Client: What chemical problem does this site on sucrose-phosphate phosphatase from Nostocales pose for a minibinder?

Consultant: The site combines a helix bearing aromatic, aliphatic and charged side chains with loops that present histidines, prolines and exposed backbone. A binder has to cover the greasy surfaces without stranding polar groups away from water.

Client: The target sequence is: MKLLLVIELDNTLVGNNRAIAALNQRLEAIRNQIYLVYVTGRSYASSRRVIAQEQLLKPDYLIASVGTEIYQQGVLLEKDWANQISKDWDWDAVWTIASYFPALIPQPDSEQTPYKLSFWLDMDAPLEVIHDLQDLLTFTGLQSEVIFSNGRDVDIIPKNSNKGEAAAYLQELLQAQLDATVICGGSGNDISLFQQPSAGIIVGNAQTELLWWYYKTHYPWHFLAHYPGAAGILEGLIYFNILPFPNSWKAMGYAPP

The starting binder is: SREEKREELLEGLEAADKSNSAVIFAIADVLSSLGFLPDSEKRDELMEQLIDYRLKFVNAYADGDEEEIEKLKPEIKEVLQEAIDFIFA

Computed backbone of the complex, before any changes:
């Protein structure tokens, strides 16, 4: 029975080459016992670049574009997911609604996909614009979700196509058990990942919105790591008894959980 | 007991002088205790302050910014003490 390991990239896995190398070494030792999945807001192309640049392990699956795209072995688009989320999705209508908001500045064409419209919120605009956008989309009957992250990124995606929904789709596709699934995240738009009833690792440098959510929900199957990034992921995998407690950590004063 | 929990949090506060990881542990324990309290303006303010300090401290630690770490420690300890006093008021 393989473990399903779903790891967010930005604000979670990437950013510290030594910590990434340590995690890679440990995961490689159990590589044939896991399905390795990266989940990200990044486009497919941007995801491929960061995987190479940060020397990340090659994943079995990549969930890109805020959940809206799933690639097997990093290259083959999962067509059944695409068909599922495209039902009742009307890209042109959503674009028309978004265009009524001058505070929404389109991101480059490379960030626009058939299933995602991406904007920057003008830094002087009030956050009420995000609520007004969602309200107008809802009022017009458009089946969509607005995701605001990083203080400026606005993504409009099909309803039920977020990171958590995509991860749940893979869990079902791979027939992974809930008790053999671990989610890792660090961003406010990762809350949907942690709403699944599976073990979760929140990295120590997680963004404010995710930390607030964690402390308010108190789900016992979530672990807030004390260390940032890949070191926090490794800490959490040891906490959940997926990786053995390393002797080098004992020498630095860490104790098994 | 309520007294034992207060002593545990104060011990965590005292331990924060010993290592950078002890600072992170102390913040996490106090935040957990605050999260169990009923909603209130003061509770939310303290949680927001400690979450912000935790992010600043973790980032300074990850960047190796020793000057920022040493600046943050007394500020964090002051808010931790205030939060402990609030929890057990």
């Amino acid at each position: 029975m393989k473990l399903l390991l779903v790891i967010e990239l930005d604000n979670t896995l990437v950013g510290n080459n030594r910590a990434i190398a340590a995690l890679n070494q440990r995961l490689e030792a159990i590589r044939n016992q896991i399905y390795l999945v990266y989940v990200t807001g990044r486009s497919y192309a941007s995801s491929r670049r960061v995987i190479a640049q940060e020397q990340l392990l090659k994943p079995d699956y990549l969930i890109a574009s805020v959940g809206t795209e799933i690639y097997q072995q990093g290259v083959l688009l999962e067509k059944d997911w695409a068909n599922q989320i495209s039902k009742d999705w009307d890209w042109d209508a959503v674009w028309t609604i978004a265009s009524y908001f001058p505070a929404l500045i389109p991101q480059p064409d490379s960030e626009q996909t058939p299933y995602k419209l991406s904007f920057w919120l003008d830094m002087d605009a009030p956050l009420e614009v995000i609520h007004d956008l969602q309200d107008l989309l809802t009022f017009t009957g458009l089946q969509s979700e607005v995701i605001f992250s990083n203080g400026r990124d606005v993504d409009i995606i099909p309803k039920n196509s977020n990171k958590g929904e995509a991860a749940a789709y893979l869990q079902e596709l791979l027939q992974a058990q809930l008790d053999a699934t671990v989610i890792c995240g660090g961003s406010g738009n990762d809350i949907s990942l942690f709403q699944q009833p599976s073990a979760g690792i929140i990295v120590g440098n997680a963004q404010t919105e995710l930390l607030w959510w964690y402390y308010k929900t108190h789900y016992p199957w979530h672990f807030l790591a004390h260390y940032p990034g890949a070191a926090g992921i490794l800490e959490g995998l040891i906490y959940f008894n997926i990786l053995p407690f390393p002797n080098s950590w004992k020498a630095m004063g860490y104790a098994p959980p | 007991s309520r007294e034992e929990k207060r002593e545990e949090l104060l011990e965590g506060l005292e331990a924060a002088d010993k290592s950078n990881s002890a600072v992170i542990f102390a913040i996490a324990d106090v935040l957990s205790s605050l999260g169990f309290l009923p909603d209130s303006e003061k509770r939310d303010e303290l949680m927001e302050q400690l979450i912000d300090y935790r992010l600043k401290f973790v980032n300074a630690y990850a960047d190796g910014d020793e000057e920022e770490i040493e600046k943050l420690k007394p500020e964090i300890k002051e808010v931790l003490q205030e939060a402990i006093d609030f929890i057990f008021a």

How are the candidates judged?

Consultant: Each is compared with the baseline, meaning the best design so far. All structures and binding outcomes here are computational estimates, and none has been measured.

Client: In which direction does the pair S32F and R54I push binding?

Consultant: Downward, according to the prediction. In the baseline, binder Ser32 on helix 2 only grazes target Tyr215 and His218. Binder Arg54 on helix 3 hydrogen-bonds to the backbone of target Gly204 and Ala225 and rests against Leu224. The candidate has no reliable modelled pose, so its contacts are unknown. Isoleucine cannot make those side-chain hydrogen bonds, and phenylalanine needs far more room than serine, so either could be responsible. Neither is kept.

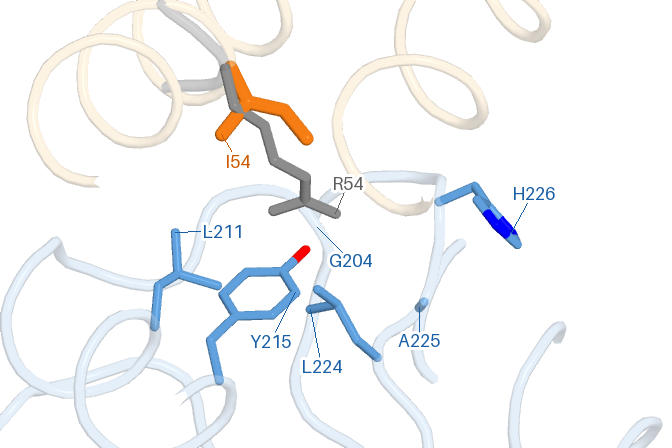
R54I, with the candidate laid onto the baseline's pose, showing the old side chain in gray, the new one in orange and target residues including Gly204, Leu224 and Ala225 in blue. In every panel, a dashed line is a polar contact in that particular model; the text counts only contacts that most of the models share.

Client: How would R43E change the interaction with the target?

Consultant: It likely wouldn't change it, as the two designs are predicted to bind about equally. Binder Arg43 on helix 3 lies against target Lys216, bringing two positive charges together. Glutamate turns that into a salt bridge, yet no clear benefit follows. Perhaps water screens these charges enough that their pairing matters little. The baseline keeps Arg43.

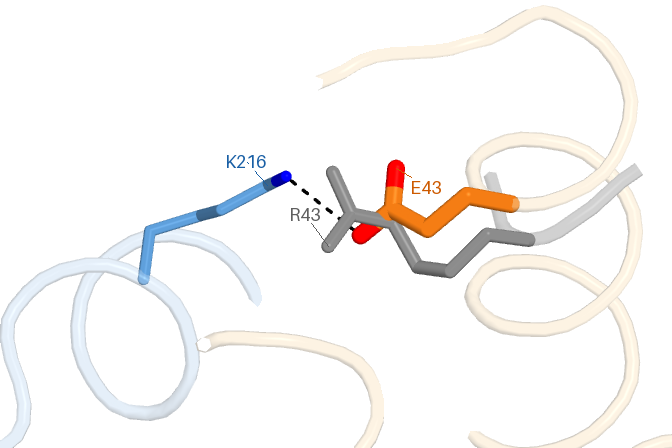
R43E beside target Lys216.

Client: True or false: V58E weakens binding to the target.

Consultant: True, predicted binding is weaker. Binder Val58 on helix 3 sits against target Gly204 and Pro228, and no dependable placement emerges with glutamate there. A compact hydrocarbon suits a proline ring, whereas a carboxylate would probably give up water without finding a good partner. Valine stays.

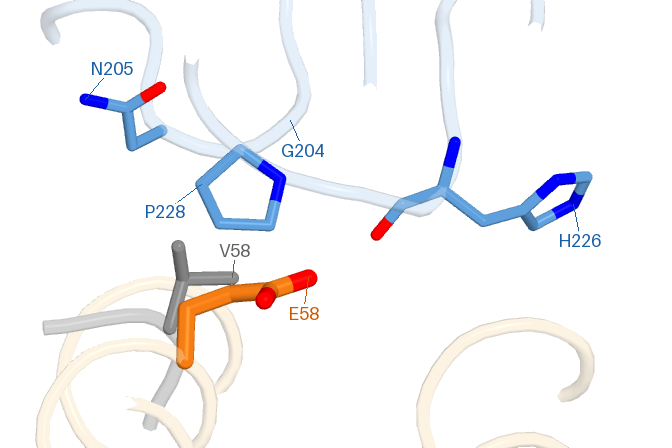
V58E with target Gly204, Asn205, His226 and Pro228.

Client: Is the candidate with G35V and Y61M worth pursuing for binding?

Consultant: No, it is expected to bind worse. Binder Gly35 on helix 2 just brushes target Tyr215 and His218, while binder Tyr61 on helix 3 leans on target Tyr227. The new complex is too uncertain to read. Valine may crowd the space or disfavor a backbone shape that glycine allows, and methionine gives up an aromatic ring, but their effects cannot be separated. Both are dropped.

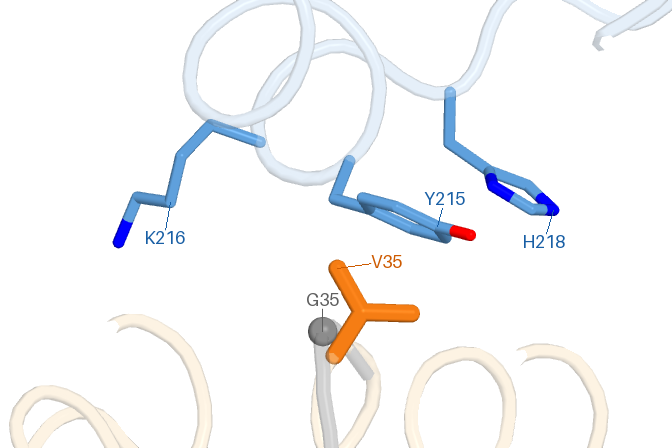
G35V near target Tyr215, Lys216 and His218.

Client: Which way do F36L and D39W together push binding?

Consultant: Downward, as computed. Binder Phe36 on helix 2 contacts target His218, and binder Asp39, in the following loop, forms a salt bridge with target Lys216. The candidate cannot be placed with confidence. Leucine removes a flat ring and tryptophan removes the negative charge, and either loss might account for the result. The baseline stands.

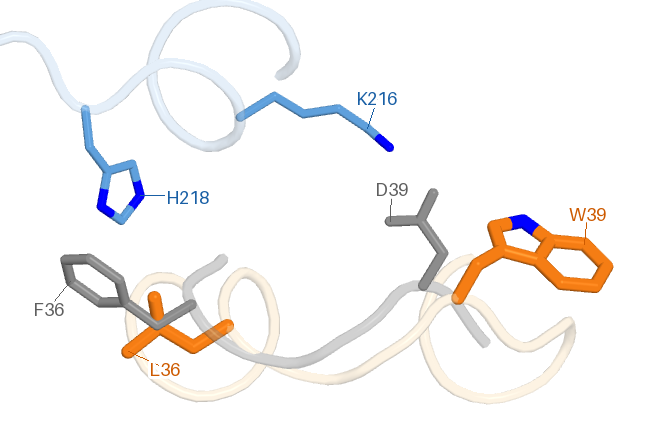
F36L and D39W with target Lys216 and His218.

Client: How would L31I change the interaction?

Consultant: It is predicted to weaken it. Binder Leu31 on helix 2 lies against target Tyr215, and the isoleucine version yields no trustworthy pose. The two residues are the same size, but isoleucine branches next to the backbone, which may suit the helix or the tyrosine surface less well. Leucine is retained.

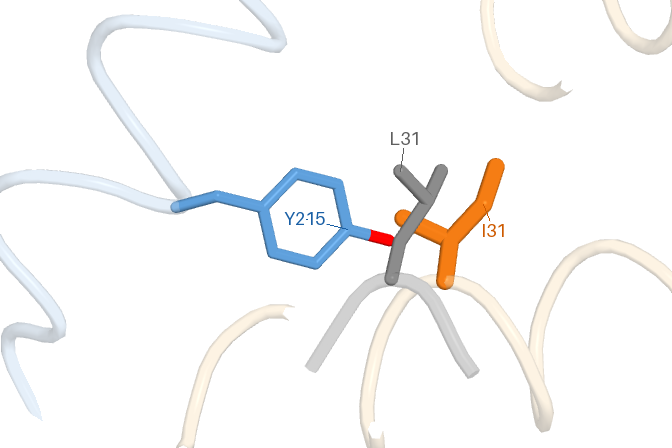
L31I next to target Tyr215.

Client: True or false: R54A makes this a weaker binder.

Consultant: True, it is computed to be weaker. Alanine has no side-chain donor to replace binder Arg54's hydrogen bonds to target Gly204 and Ala225, and little reach toward Leu224. Its actual contacts are unresolved. Because this replacement comes alone, it suggests that a polar link to the target backbone is valuable here. Alanine is not adopted.

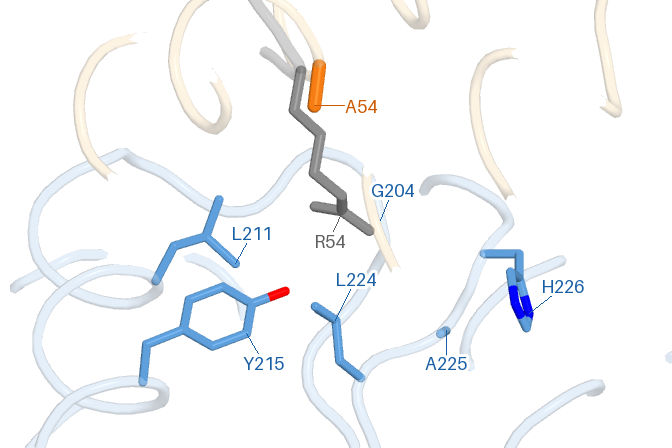
R54A among target residues including Gly204, Leu224 and Ala225.

Client: Is F36Q combined with M47I worth pursuing?

Consultant: No, its predicted binding is worse. In the baseline, binder Phe36 meets target His218, and binder Met47 on helix 3 meets target Trp212. No convincing arrangement is found for the candidate. Trading a ring for a polar amide could hurt, as could trading a flexible chain for a branched one. The starting design remains the baseline.

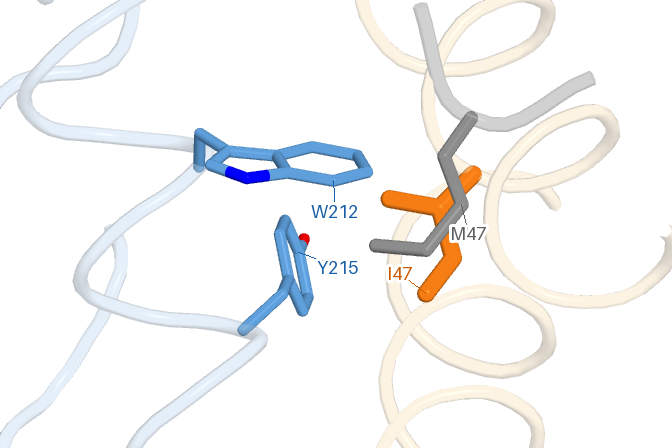
M47I with target Trp212 and Tyr215.

Client: In which direction do S21I and F25D push binding?

Consultant: Upward, by a large predicted margin. Both lie on binder helix 2. Ser21 has no steady target contact, whereas Ile21 reaches target His226 and Pro257. Binder Phe25 rests against that same histidine, and Asp25 hydrogen-bonds to it instead. A histidine offers both a flat face and polar nitrogens, so the pair plausibly serves both features, though neither replacement can be credited alone. Binder Val58 loses its contact with target Pro228, but both replacements enter the baseline.

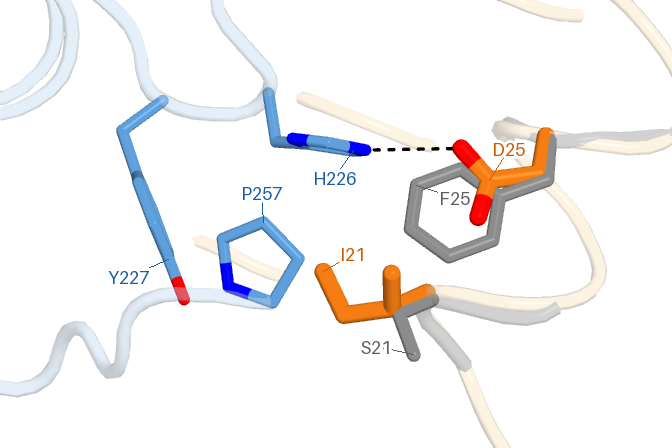
F25D and S21I with target His226, Tyr227 and Pro257, the old binder laid onto the new pose.

Client: How would E48D change the interaction with the target?

Consultant: It would be expected to strengthen it. Binder Glu48 on helix 3 already touches target Trp212, and Asp48 keeps that contact while adding a hydrogen bond to it. The shorter chain may hold its carboxylate in a better position for the indole NH. Binder Val58 also regains target Pro228. Asp48 is carried forward.

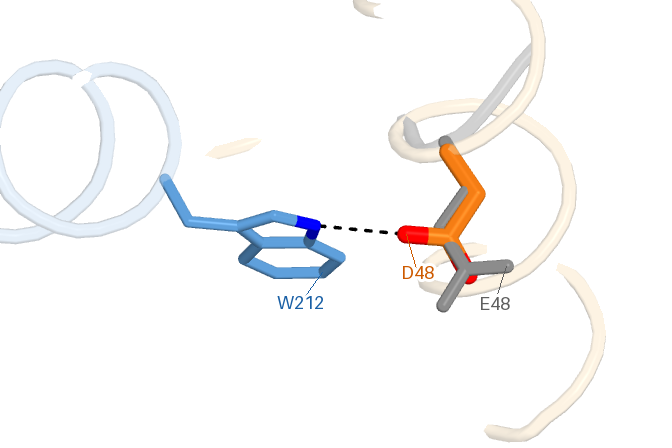
E48D beside target Trp212.

Client: True or false: M47K with I51M weakens binding.

Consultant: True, and the predicted loss is large. Binder Met47 lies against target Trp212, while binder Ile51, a turn along helix 3, nestles among target Thr208, Leu211 and Trp212. The candidate's pose is unreliable. Lysine brings charge to a largely nonpolar patch and methionine changes the shape that fills it, so either or both may be at fault. Neither is kept.

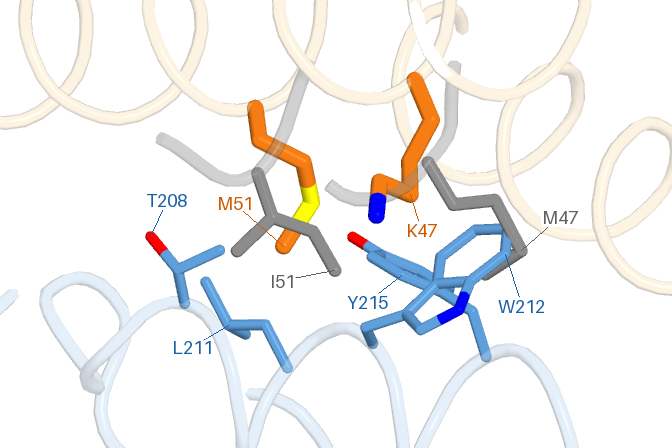
I51M and M47K with target Thr208, Leu211, Trp212 and Tyr215.

Client: Is M47L on its own worth pursuing for binding?

Consultant: No, it is predicted to bind far worse. Binder Leu47 still touches target Trp212, as methionine does, so the contacts do not explain the drop. One possibility is that an unbranched, uncharged chain adapts best to the indole. Met47 stays.

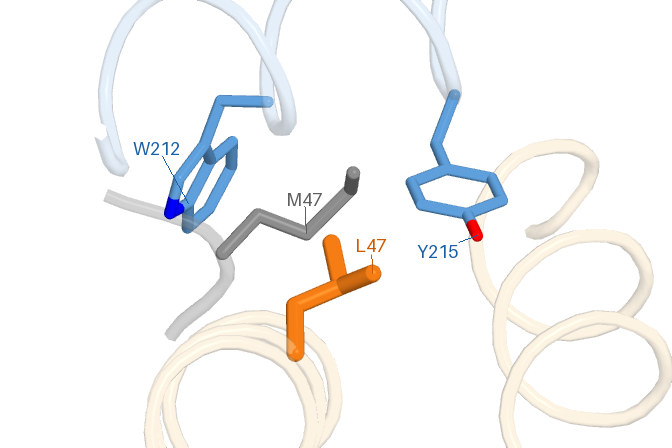
M47L near target Trp212 and Tyr215.

Client: Which way does I24T push binding?

Consultant: Nowhere much; the prediction stays about level. Binder Ile24 on helix 2 rests against target His226, while the smaller threonine only skims it. Binder Leu55 also loses contact with target Leu211. That suggests close contact from position 24 is dispensable in this design, but with no clear gain the baseline keeps Ile24.

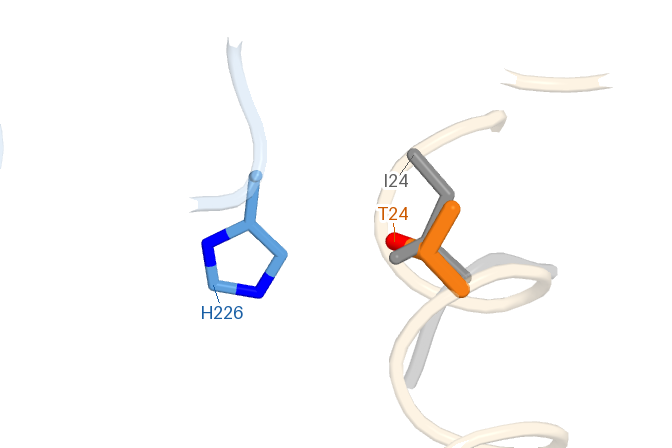
I24T next to target His226.

Client: How would L55E change the interaction?

Consultant: It would weaken it greatly, by the computed estimate. Binder Leu55 on helix 3 covers target Asn205 and Leu211, and the glutamate candidate has no well-defined placement. Pressing a charge against the target's leucine is probably costly. I24T loses the Leu211 contact with little effect, so the charge may matter more than that contact does. Leu55 is retained.

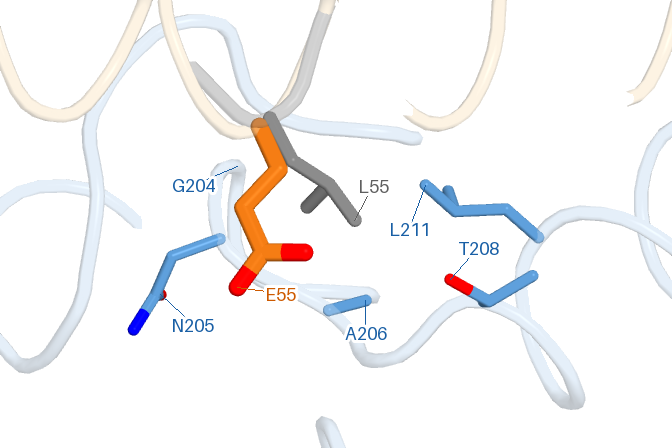
L55E with target residues including Asn205, Thr208 and Leu211, the candidate laid onto the baseline's pose.

Client: True or false: R54H makes this a weaker binder.

Consultant: False, it is predicted to be a far stronger one. Binder His54 keeps the hydrogen bond to the backbone of target Gly204, while giving up arginine's bond to Ala225 and its contact with Leu224. The contacts alone do not explain the gain. Histidine may satisfy Gly204 at a lower cost in lost flexibility and buried charge, while alanine and isoleucine cannot offer that bond at all. His54 joins the baseline.

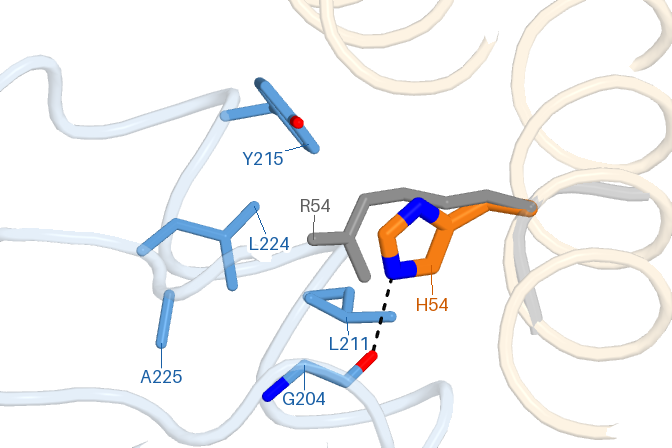
R54H among target residues including Gly204, Leu224 and Ala225.

Client: Is L31I worth pursuing on this baseline?

Consultant: No, modelled binding is worse. This time binder Ile31 can be placed, and it touches target Tyr215 as leucine does, so no lost contact accounts for the result. The same outcome in two backgrounds suggests a preference for leucine's shape. Leu31 stays.

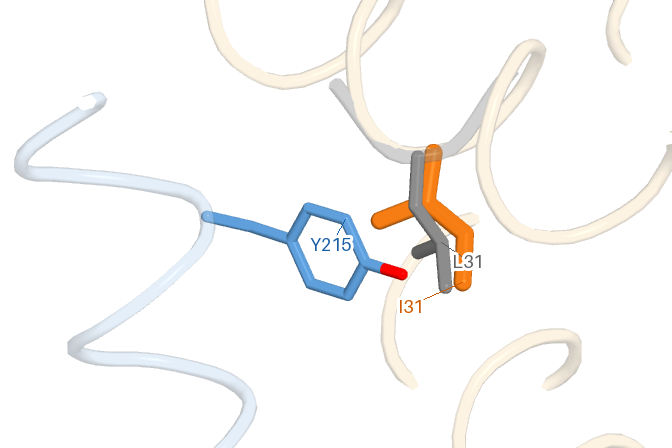
L31I beside target Tyr215.

Client: Which design comes out best overall?

Consultant: The one carrying S21I, F25D, E48D and R54H. It is predicted to bind far better than the start, and its interface is modelled with confidence. Its sequence is: SREEKREELLEGLEAADKSNIAVIDAIADVLSSLGFLPDSEKRDELMDQLIDYHLKFVNAYADGDEEEIEKLKPEIKEVLQEAIDFIFA

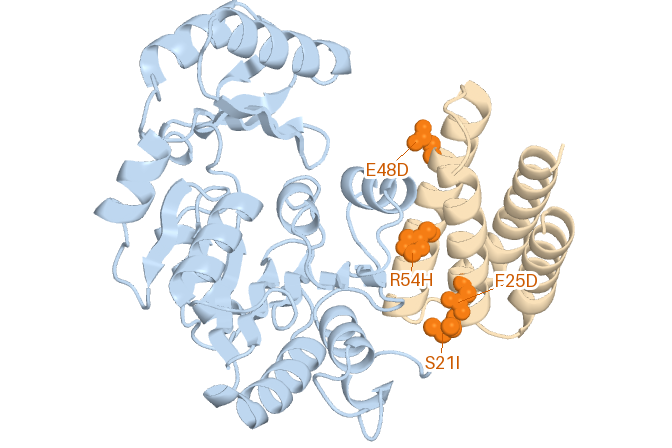
The whole final complex, with the target in pale blue, the binder in pale orange and the side chains that differ from the start as orange spheres.

Client: So what does this target want from a binder?

Consultant: The predictions favor well-fitted nonpolar contacts with compact hydrogen-bonding side chains beside them. Around target Trp212, that means binder Met47 and Ile51, with Asp48 as the polar partner. Around target His226, it means binder Ile21 and Asp25, which are supported only as a pair. For the backbone of target Gly204, histidine is the favored residue among those tried at binder position 54.

They also favor keeping binder Leu31 against target Tyr215, and nonpolar side chains at binder positions 55 and 58. The best design retains binder Phe36, Asp39 and Tyr61, facing target His218, Lys216 and Tyr227 respectively, although their individual worth is not isolated. Binder positions 24 and 43 look more tolerant.

The predictions argue against glutamate at binder positions 55 and 58, and against removing the hydrogen-bonding group at 54. They also warn against treating hydrophobic residues as interchangeable, since leucine at 47 and isoleucine at 31 can keep their target partners and still lower predicted binding.